# Designing a minibinder against a DUF4276 family protein

The target is a DUF4276 family protein from Clostridia.

Target sequence: MHLEVLIEDKSGAVVMRHLLADMLDKTPHTWTVRPHRGKGYWPENWDAVPKHMASGLYDLLPAKLRAYADQYSDQSWTLVVIVDSDTDHPDDVTARIRSAAARYAGRLPVVIGVSVEEMEAWLLGDPQAIREAYPEADMSWMARYRQDSICGTWEILAHVLMGTRADRLIKVGYPAVGQFKSEWAEQIAPCMAAERNRSPSFQKLRKALLKVLEQEAL

Starting binder sequence: GRRRRREAKRRLRELLRRIEELAERRERGGESEEEEEEDDKKMERYIEELEELFQELGLPPNKVLMIVVLMNEEEHDGDELKEALKKVRRKLE

In silico complex, binder last:
Amino acid sequence: MHLEVLIEDKSGAVVMRHLLADMLDKTPHTWTVRPHRGKGYWPENWDAVPKHMASGLYDLLPAKLRAYADQYSDQSWTLVVIVDSDTDHPDDVTARIRSAAARYAGRLPVVIGVSVEEMEAWLLGDPQAIREAYPEADMSWMARYRQDSICGTWEILAHVLMGTRADRLIKVGYPAVGQFKSEWAEQIAPCMAAERNRSPSFQKLRKALLKVLEQEAL
Amino acid sequence: GRRRRREAKRRLRELLRRIEELAERRERGGESEEEEEEDDKKMERYIEELEELFQELGLPPNKVLMIVVLMNEEEHDGDELKEALKKVRRKLE
Repeated sequence: MHLEVLIEDKSGAVVMRHLLADMLDKTPHTWTVRPHRGKGYWPENWDAVPKHMASGLYDLLPAKLRAYADQYSDQSWTLVVIVDSDTDHPDDVTARIRSAAARYAGRLPVVIGVSVEEMEAWLLGDPQAIREAYPEADMSWMARYRQDSICGTWEILAHVLMGTRADRLIKVGYPAVGQFKSEWAEQIAPCMAAERNRSPSFQKLRKALLKVLEQEAL
Repeated sequence: GRRRRREAKRRLRELLRRIEELAERRERGGESEEEEEEDDKKMERYIEELEELFQELGLPPNKVLMIVVLMNEEEHDGDELKEALKKVRRKLE
């Protein structure tokens, strides 16, 4: 089976490429991870052809569902959509994406992953990978973190990795924050293992993927 | 008629060339905000003309969507878009 994975940005794509490689090692399954220019916005007309070059995931998703369903529904493909919940309820995020899939995907299987509240929750879900990538990390900051809580998730990771120096990064903001998030993903992701990840939102996605792959084998 | 169909084919071949050039420019990156705005305007015109020509030539409308999807890939594999455009070109021969 081929997994076509749509994700918000490049740093999340790095994380998912390593996690998928770990999950699917020594299997005949293939995967491609497609980053976007952020989450974007749902178009007002889902039937319209997108006319903007630099579009986010939501901007393209109705068109991608239609195009992939038309071209790949008679093949062993599954579309995987991965977004951060950010300030939205994860159930509302899932329901909206499922509504678009119900309208356009036809027989094409669609799996939805929602990182709660953002992708860094999945990094924090693997403390062993954090310690391996950053031996100087102060893991005592993990005591302030409840897995997948809606809290300043990247800020917690920044404190784990940088200690009190994280306060300066938080004050500076973007674009510096984005550069650090990218570096953290690139350093931690190669050390991660999918099965041991503590994030319920990640494990929900992992189990859904394994179920689809198991059903294809039958 | 046949004259209108031949002209539509010529227009489509030229449009596919322009689409490929636009996608290559985006793949290289480094464009200013002004350059990105101009490319967005071009993309809008190209998509509208592409839809019109596909309808006139009786080509599958879902291929327009796949071309647009491939034009918007952030980590562009140039081979995927080129293959999609090549398949359309073959239908014009």

Every structure and effect described here is predicted, and none comes from a binding measurement.

## Trial 1

Do the binder replacements E74I and E75M raise, lower, or preserve predicted binding relative to the template (the best design so far, here the starting binder)?

Result: They lower it sharply. In the template, these loop glutamates form salt bridges, E74 with target R37 and E75 with target R17, and both rest against target P35. The variant cannot be placed on the target with confidence, so its contacts are unknown. Hydrophobic side chains plausibly suit this basic patch poorly.

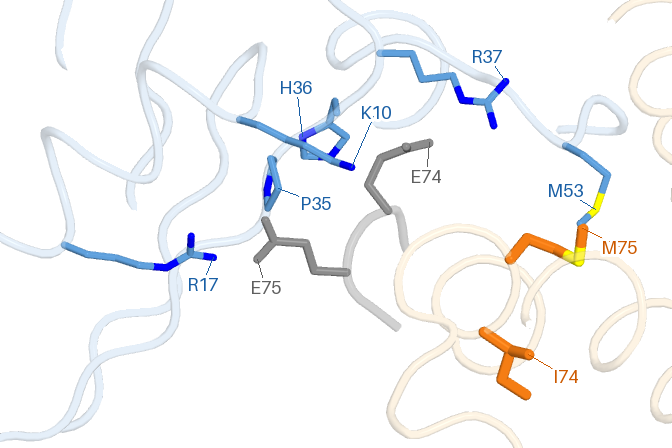
E74I and E75M laid onto the earlier design's pose near target R17, P35 and R37, with old side chains gray, new ones orange and target residues blue. Here and below, any dashes link polar atoms that lie close in one sampled model; a bond that most other predictions lack is treated as absent in the text.

## Trial 2

Is the E73D/E75Q variant expected to bind less well than the template?

Result: Yes, weaker binding is predicted. In the binder's loop, the shorter D73 loses the salt bridge to target K64, and the neutral Q75 loses the one to target R17. Both only graze the target's strand around R34. The missing charge pairs are a likely cause.

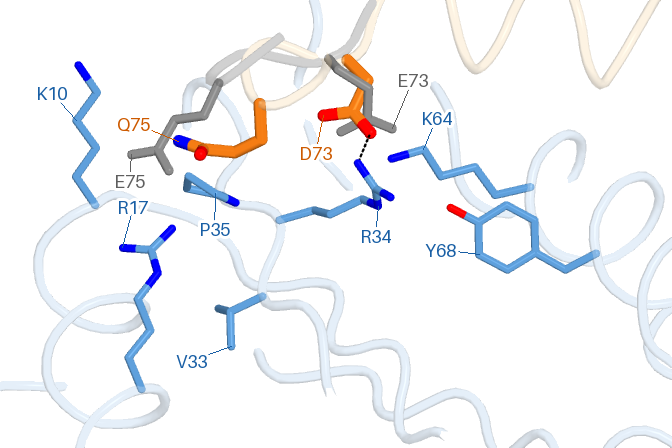
E73D and E75Q, shown with target R17, R34, P35 and K64.

## Trial 3

Can the V69L/E74D variant out-bind the template in the predictions?

Result: No, it falls short. In binder helix 3, V69 touches target K64, and the larger leucine also reaches L60 and A63. In the loop, D74 keeps the salt bridge to target R37 but no longer lies against P35 and H36. Glutamate's length may therefore matter along with its charge, though leucine could also be responsible.

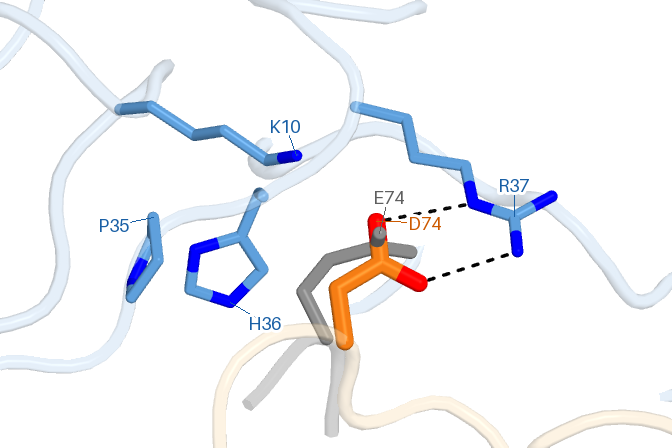
E74D, shown with target P35, H36 and R37.

## Trial 4

Is predicted binding worse or better with K9R and M43Y?

Result: Better, and this variant becomes the template. In binder helix 2, M43 touches only target M53. Tyrosine spreads across target K51, H52 and M53 and hydrogen-bonds to the backbone of P50, while binder E44 shifts from target K51 to a hydrogen bond with H52. A ring bearing a hydroxyl appears to suit this target loop. Position 9, in helix 1, makes no lasting contact either way, so Y43 is the likelier contributor, although it is not tested alone.

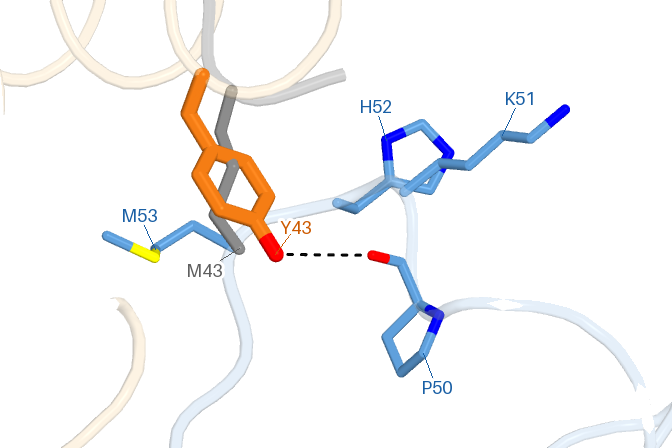
M43Y, shown with target P50, K51, H52 and M53.

## Trial 5

What is the expected binding outcome of M71R and E75I relative to the template?

Result: Likely much impaired. M71, in binder helix 3, only brushes target M53, and arginine finds no stable partner. I75 gives up both the salt bridge to target R17 and the contact with P35. Binder E44 also lets go of target H52, and new polar contacts elsewhere apparently fail to compensate.

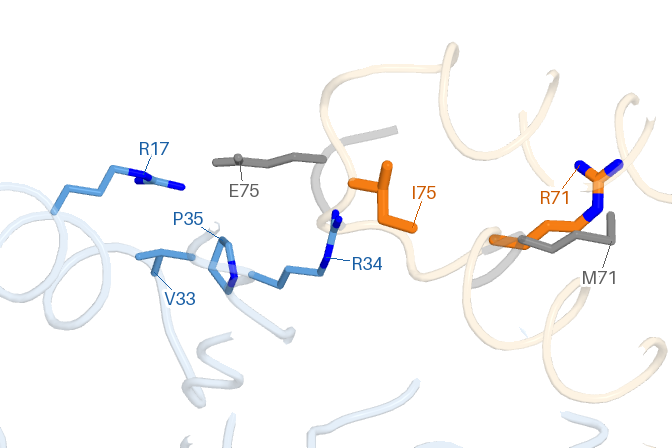
M71R and E75I, shown with target R17, R34 and P35.

## Trial 6

Do V68L and M71L raise, lower, or preserve predicted binding?

Result: They lower it. Both helix 3 positions keep their contacts, 68 against target P50 and 71 just skimming M53. The losses lie elsewhere: binder E44 leaves target H52, and binder L65 leaves A63. The new side chains may shift how the binder sits, but their own contacts do not explain the decline.

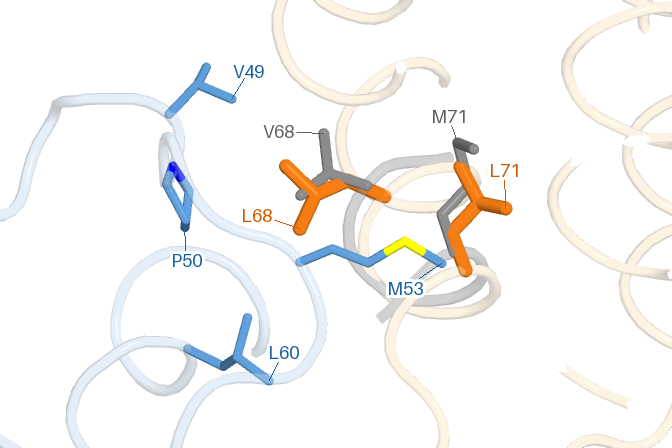
V68L and M71L, shown with target V49, P50, M53 and L60.

## Trial 7

Is the E73D/E75A variant expected to bind less well than the template?

Result: Yes, much weaker binding is predicted. This time binder D73 keeps the salt bridge to target K64. A75 sits against target R34 and P35 but cannot pair with R17, and a new hydrogen bond from binder H76 to R34 does not rescue the design. The pattern suggests that the charge at 75 matters.

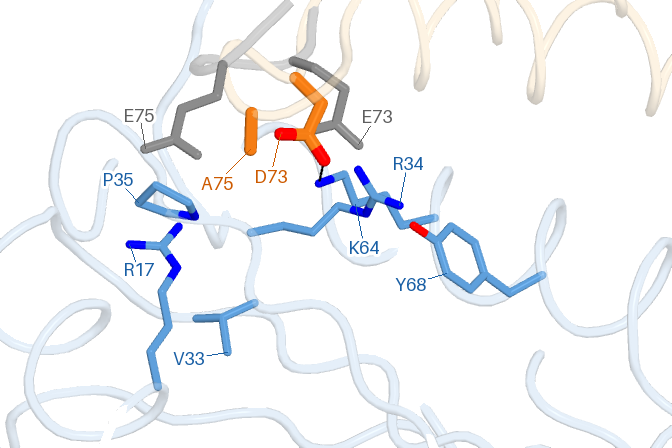
E73D and E75A, shown with target R17, R34, P35 and K64.

## Trial 8

Can the L65Y/E73N variant out-bind the template in the predictions?

Result: No, it falls short. L65, in binder helix 3, nestles against target V49, A63, R66 and A67. Tyrosine keeps all of these and adds hydrogen bonds to target R66 and the D47 backbone. The neutral N73, however, loses the salt bridge to target K64, which is the more evident liability.

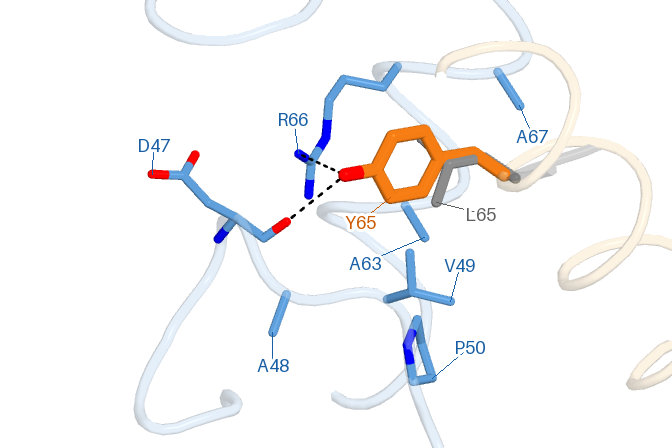
L65Y, shown with target D47, V49, A63, R66 and A67.

## Trial 9

Is predicted binding worse or better with E51P and E80D?

Result: Far worse. In the template, E51 of binder helix 2 rests on target V49 and forms a salt bridge with K51. Proline keeps only a faint contact with V49, and binder Y43 loses its packing against target K51 and M53. D80, in helix 4, retains the salt bridge to target R34. Suspicion thus falls on proline, which removes a charge and tends to distort helices.

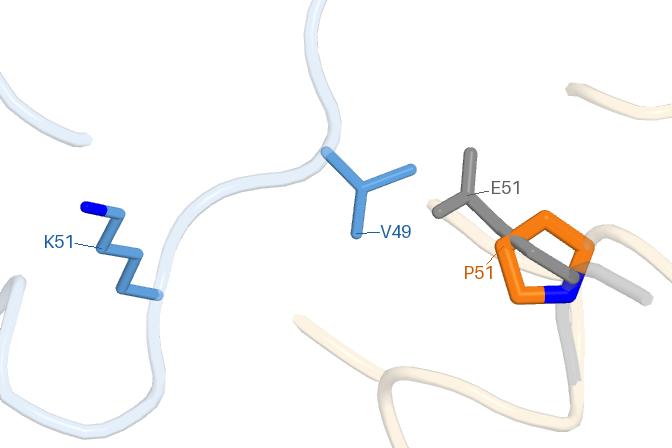
E51P, shown with target V49 and K51.

## Trial 10

What is the expected binding outcome of E51A and E73W relative to the template?

Result: Likely much impaired. Binder A51 favors a helix but no longer engages target V49 or K51. W73 leans on target R34 in place of pairing with K64. Each replacement removes a salt bridge to a lysine, and their shares of the loss cannot be separated.

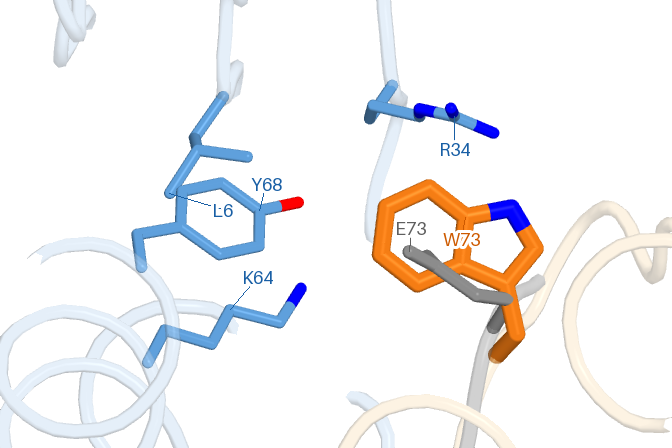
E73W, shown with target R34, K64 and Y68.

## Trial 11

Do V68I and N72Y raise, lower, or preserve predicted binding?

Result: They lower it sharply. In binder helix 3, position 68 moves from target P50 to V49. N72 touches target M53 and L60 and hydrogen-bonds to the A54 backbone. Tyrosine trades that bond for backbone bonds to P50, K51 and H52 and packs more widely. Meanwhile binder Y43 loses target H52, and binder L65 loses A63. The large ring may crowd a loop that Y43 already occupies, so more contacts need not mean a better fit.

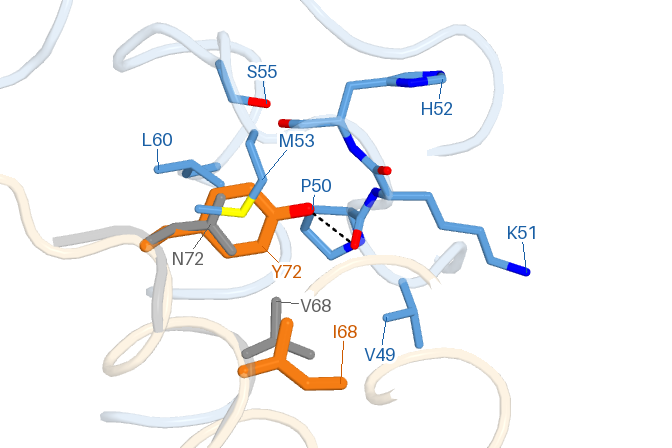
V68I and N72Y, shown with target V49, P50, K51, H52, M53 and L60.

## Trial 12

Is the L65Y/E75M variant expected to bind less well than the template?

Result: Yes, much weaker binding is predicted. Binder Y65 again preserves leucine's packing and adds hydrogen bonds to target D47 and R66. M75 abandons target R17 and P35 and only grazes R34. As in the earlier variants lacking E75, the lost salt bridge is a plausible cause.

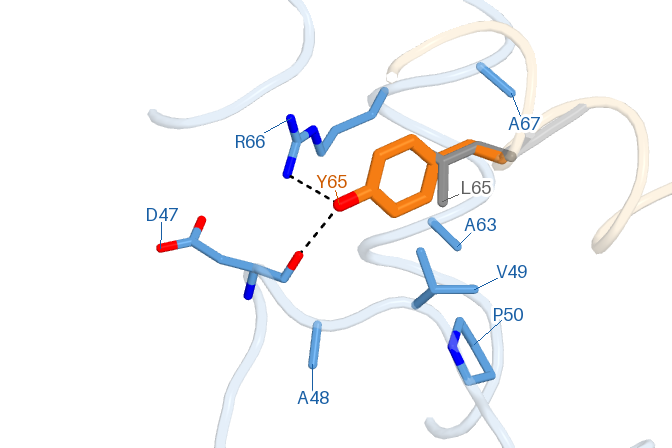
L65Y, shown with target D47, V49, A63, R66 and A67.

## Trial 13

Can the D40H/E44S variant out-bind the template in the predictions?

Result: Yes, it can, and it becomes the template. Both positions are in binder helix 2. D40 scarcely reaches target M53, whereas histidine packs against it. S44 keeps glutamate's hydrogen bond to target H52 and adds one to the K51 backbone. A ring beside methionine and a small hydroxyl near the backbone both seem apt, though neither is tested alone.

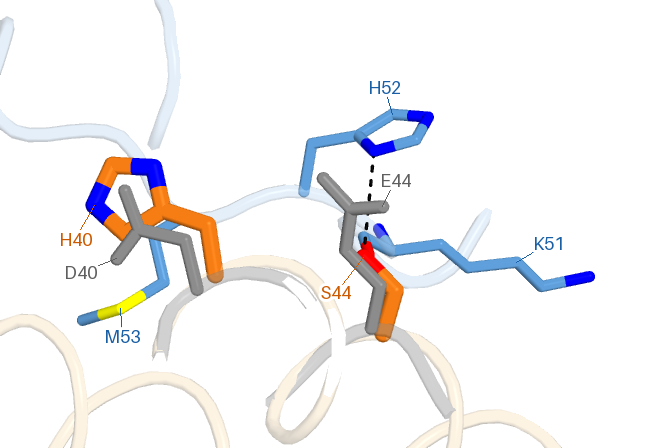
D40H and E44S, shown with target K51, H52 and M53.

## Trial 14

Is predicted binding worse or better with L65Y and H76F?

Result: Neither; it is about the same, and the template stays. Binder Y65 makes the same added hydrogen bonds to target D47 and R66, while loop position 76 has no lasting contact as either residue. Tyrosine thus appears tolerated without a clear benefit, which points to the replacements at 73 and 75 as the trouble in trials 8 and 12.

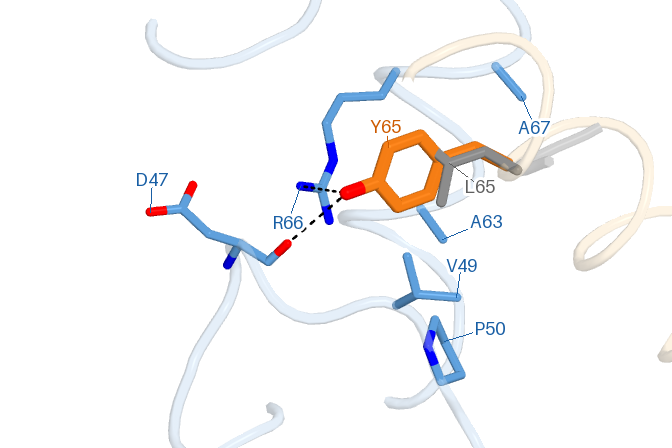
L65Y, shown with target D47, V49, A63, R66 and A67.

## Trial 15

What is the expected binding outcome of S44V and E51S relative to the template?

Result: Likely impaired. Lacking a hydroxyl, binder V44 loses the hydrogen bonds to target H52 and the K51 backbone. Binder S51 loses the salt bridge to target K51 and hardly meets V49. Both replacements remove polar links to the same target loop, so either could account for the decline.

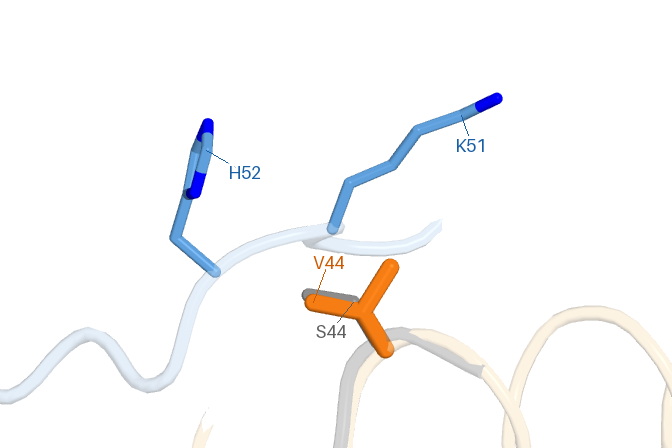
S44V, shown with target K51 and H52.

## Trial 16

Do M66L and E75D raise, lower, or preserve predicted binding?

Result: They lower it. M66, in binder helix 3, lies along target A67, Y68 and Q71, but the branched leucine reaches only Q71. Binder L65 also loses A67. Since D75 keeps both the salt bridge to target R17 and the contact with P35, thinner packing on the target helix is the likelier explanation, although a cost from the shorter acid cannot be excluded.

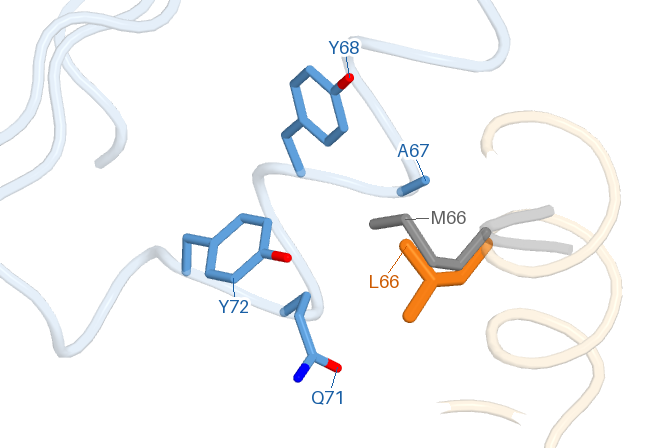
M66L, shown with target A67, Y68 and Q71.

## Trial 17

Is the Y43W/L65R variant expected to bind less well than the template?

Result: Yes, much weaker binding is predicted, and the template stays. Binder W43 still covers target H52 and M53 but loses K51 and the hydrogen bond to the P50 backbone. R65 bonds to the target's D47 backbone, yet gives up V49, A63 and A67 and brings a positive charge close to R66. Binder S44 also loses its bond to target H52. Lost packing, lost hydrogen bonds and repulsion may all contribute.

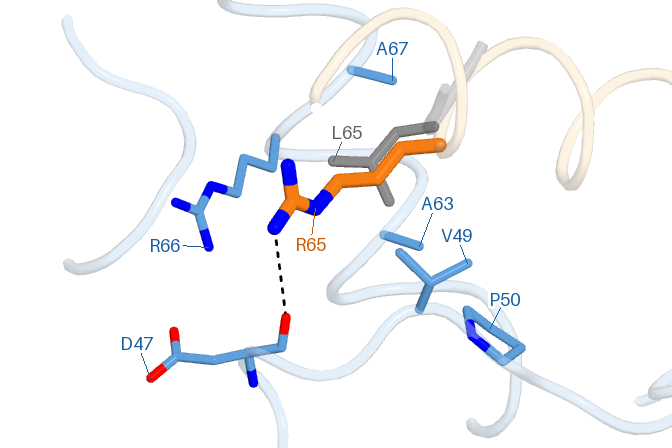
L65R, shown with target D47, V49, A63, R66 and A67.

## The best design and what the target favors

The best design is the template from trial 13, carrying K9R, D40H, M43Y and E44S. Its interface is modelled with confidence, and it is predicted to bind far better than the starting binder.

Final binder sequence: GRRRRREARRRLRELLRRIEELAERRERGGESEEEEEEDHKKYSRYIEELEELFQELGLPPNKVLMIVVLMNEEEHDGDELKEALKKVRRKLE

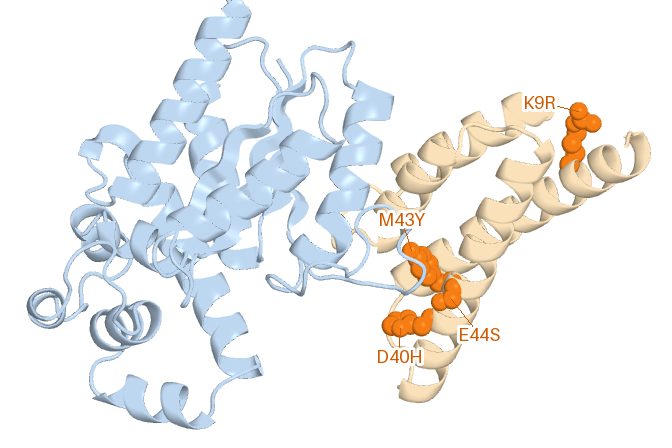
The whole final complex, with the target pale blue, the binder pale orange and the side chains that differ from the start as orange spheres.

Because replacements come in pairs, the preferences at single positions are inferences.

Along the target's V49–A54 loop, the predictions favor side chains that combine packing with polar bonds: binder H40 against M53, Y43 across P50–M53, a small hydroxyl at 44, E51 paired with the target's K51, and a compact N72 bonded to the A54 backbone.

Around the target's L60–Q71 helix, they favor hydrophobic residues from binder helix 3: leucine at 65 (tyrosine appears tolerated), a long, flexible methionine at 66, and small valines at 68 and 69.

At the target's basic residues, they favor acids, with binder E73 facing K64, E74 facing R37, E75 facing R17, and E80 facing R34.

The predictions argue against neutralizing the acids at 51 and 73–75, with 75 the most repeated warning. They also disfavor proline at 51, arginine at 65 beside target R66, and extra bulk at 68 and 72, even when it brings new contacts.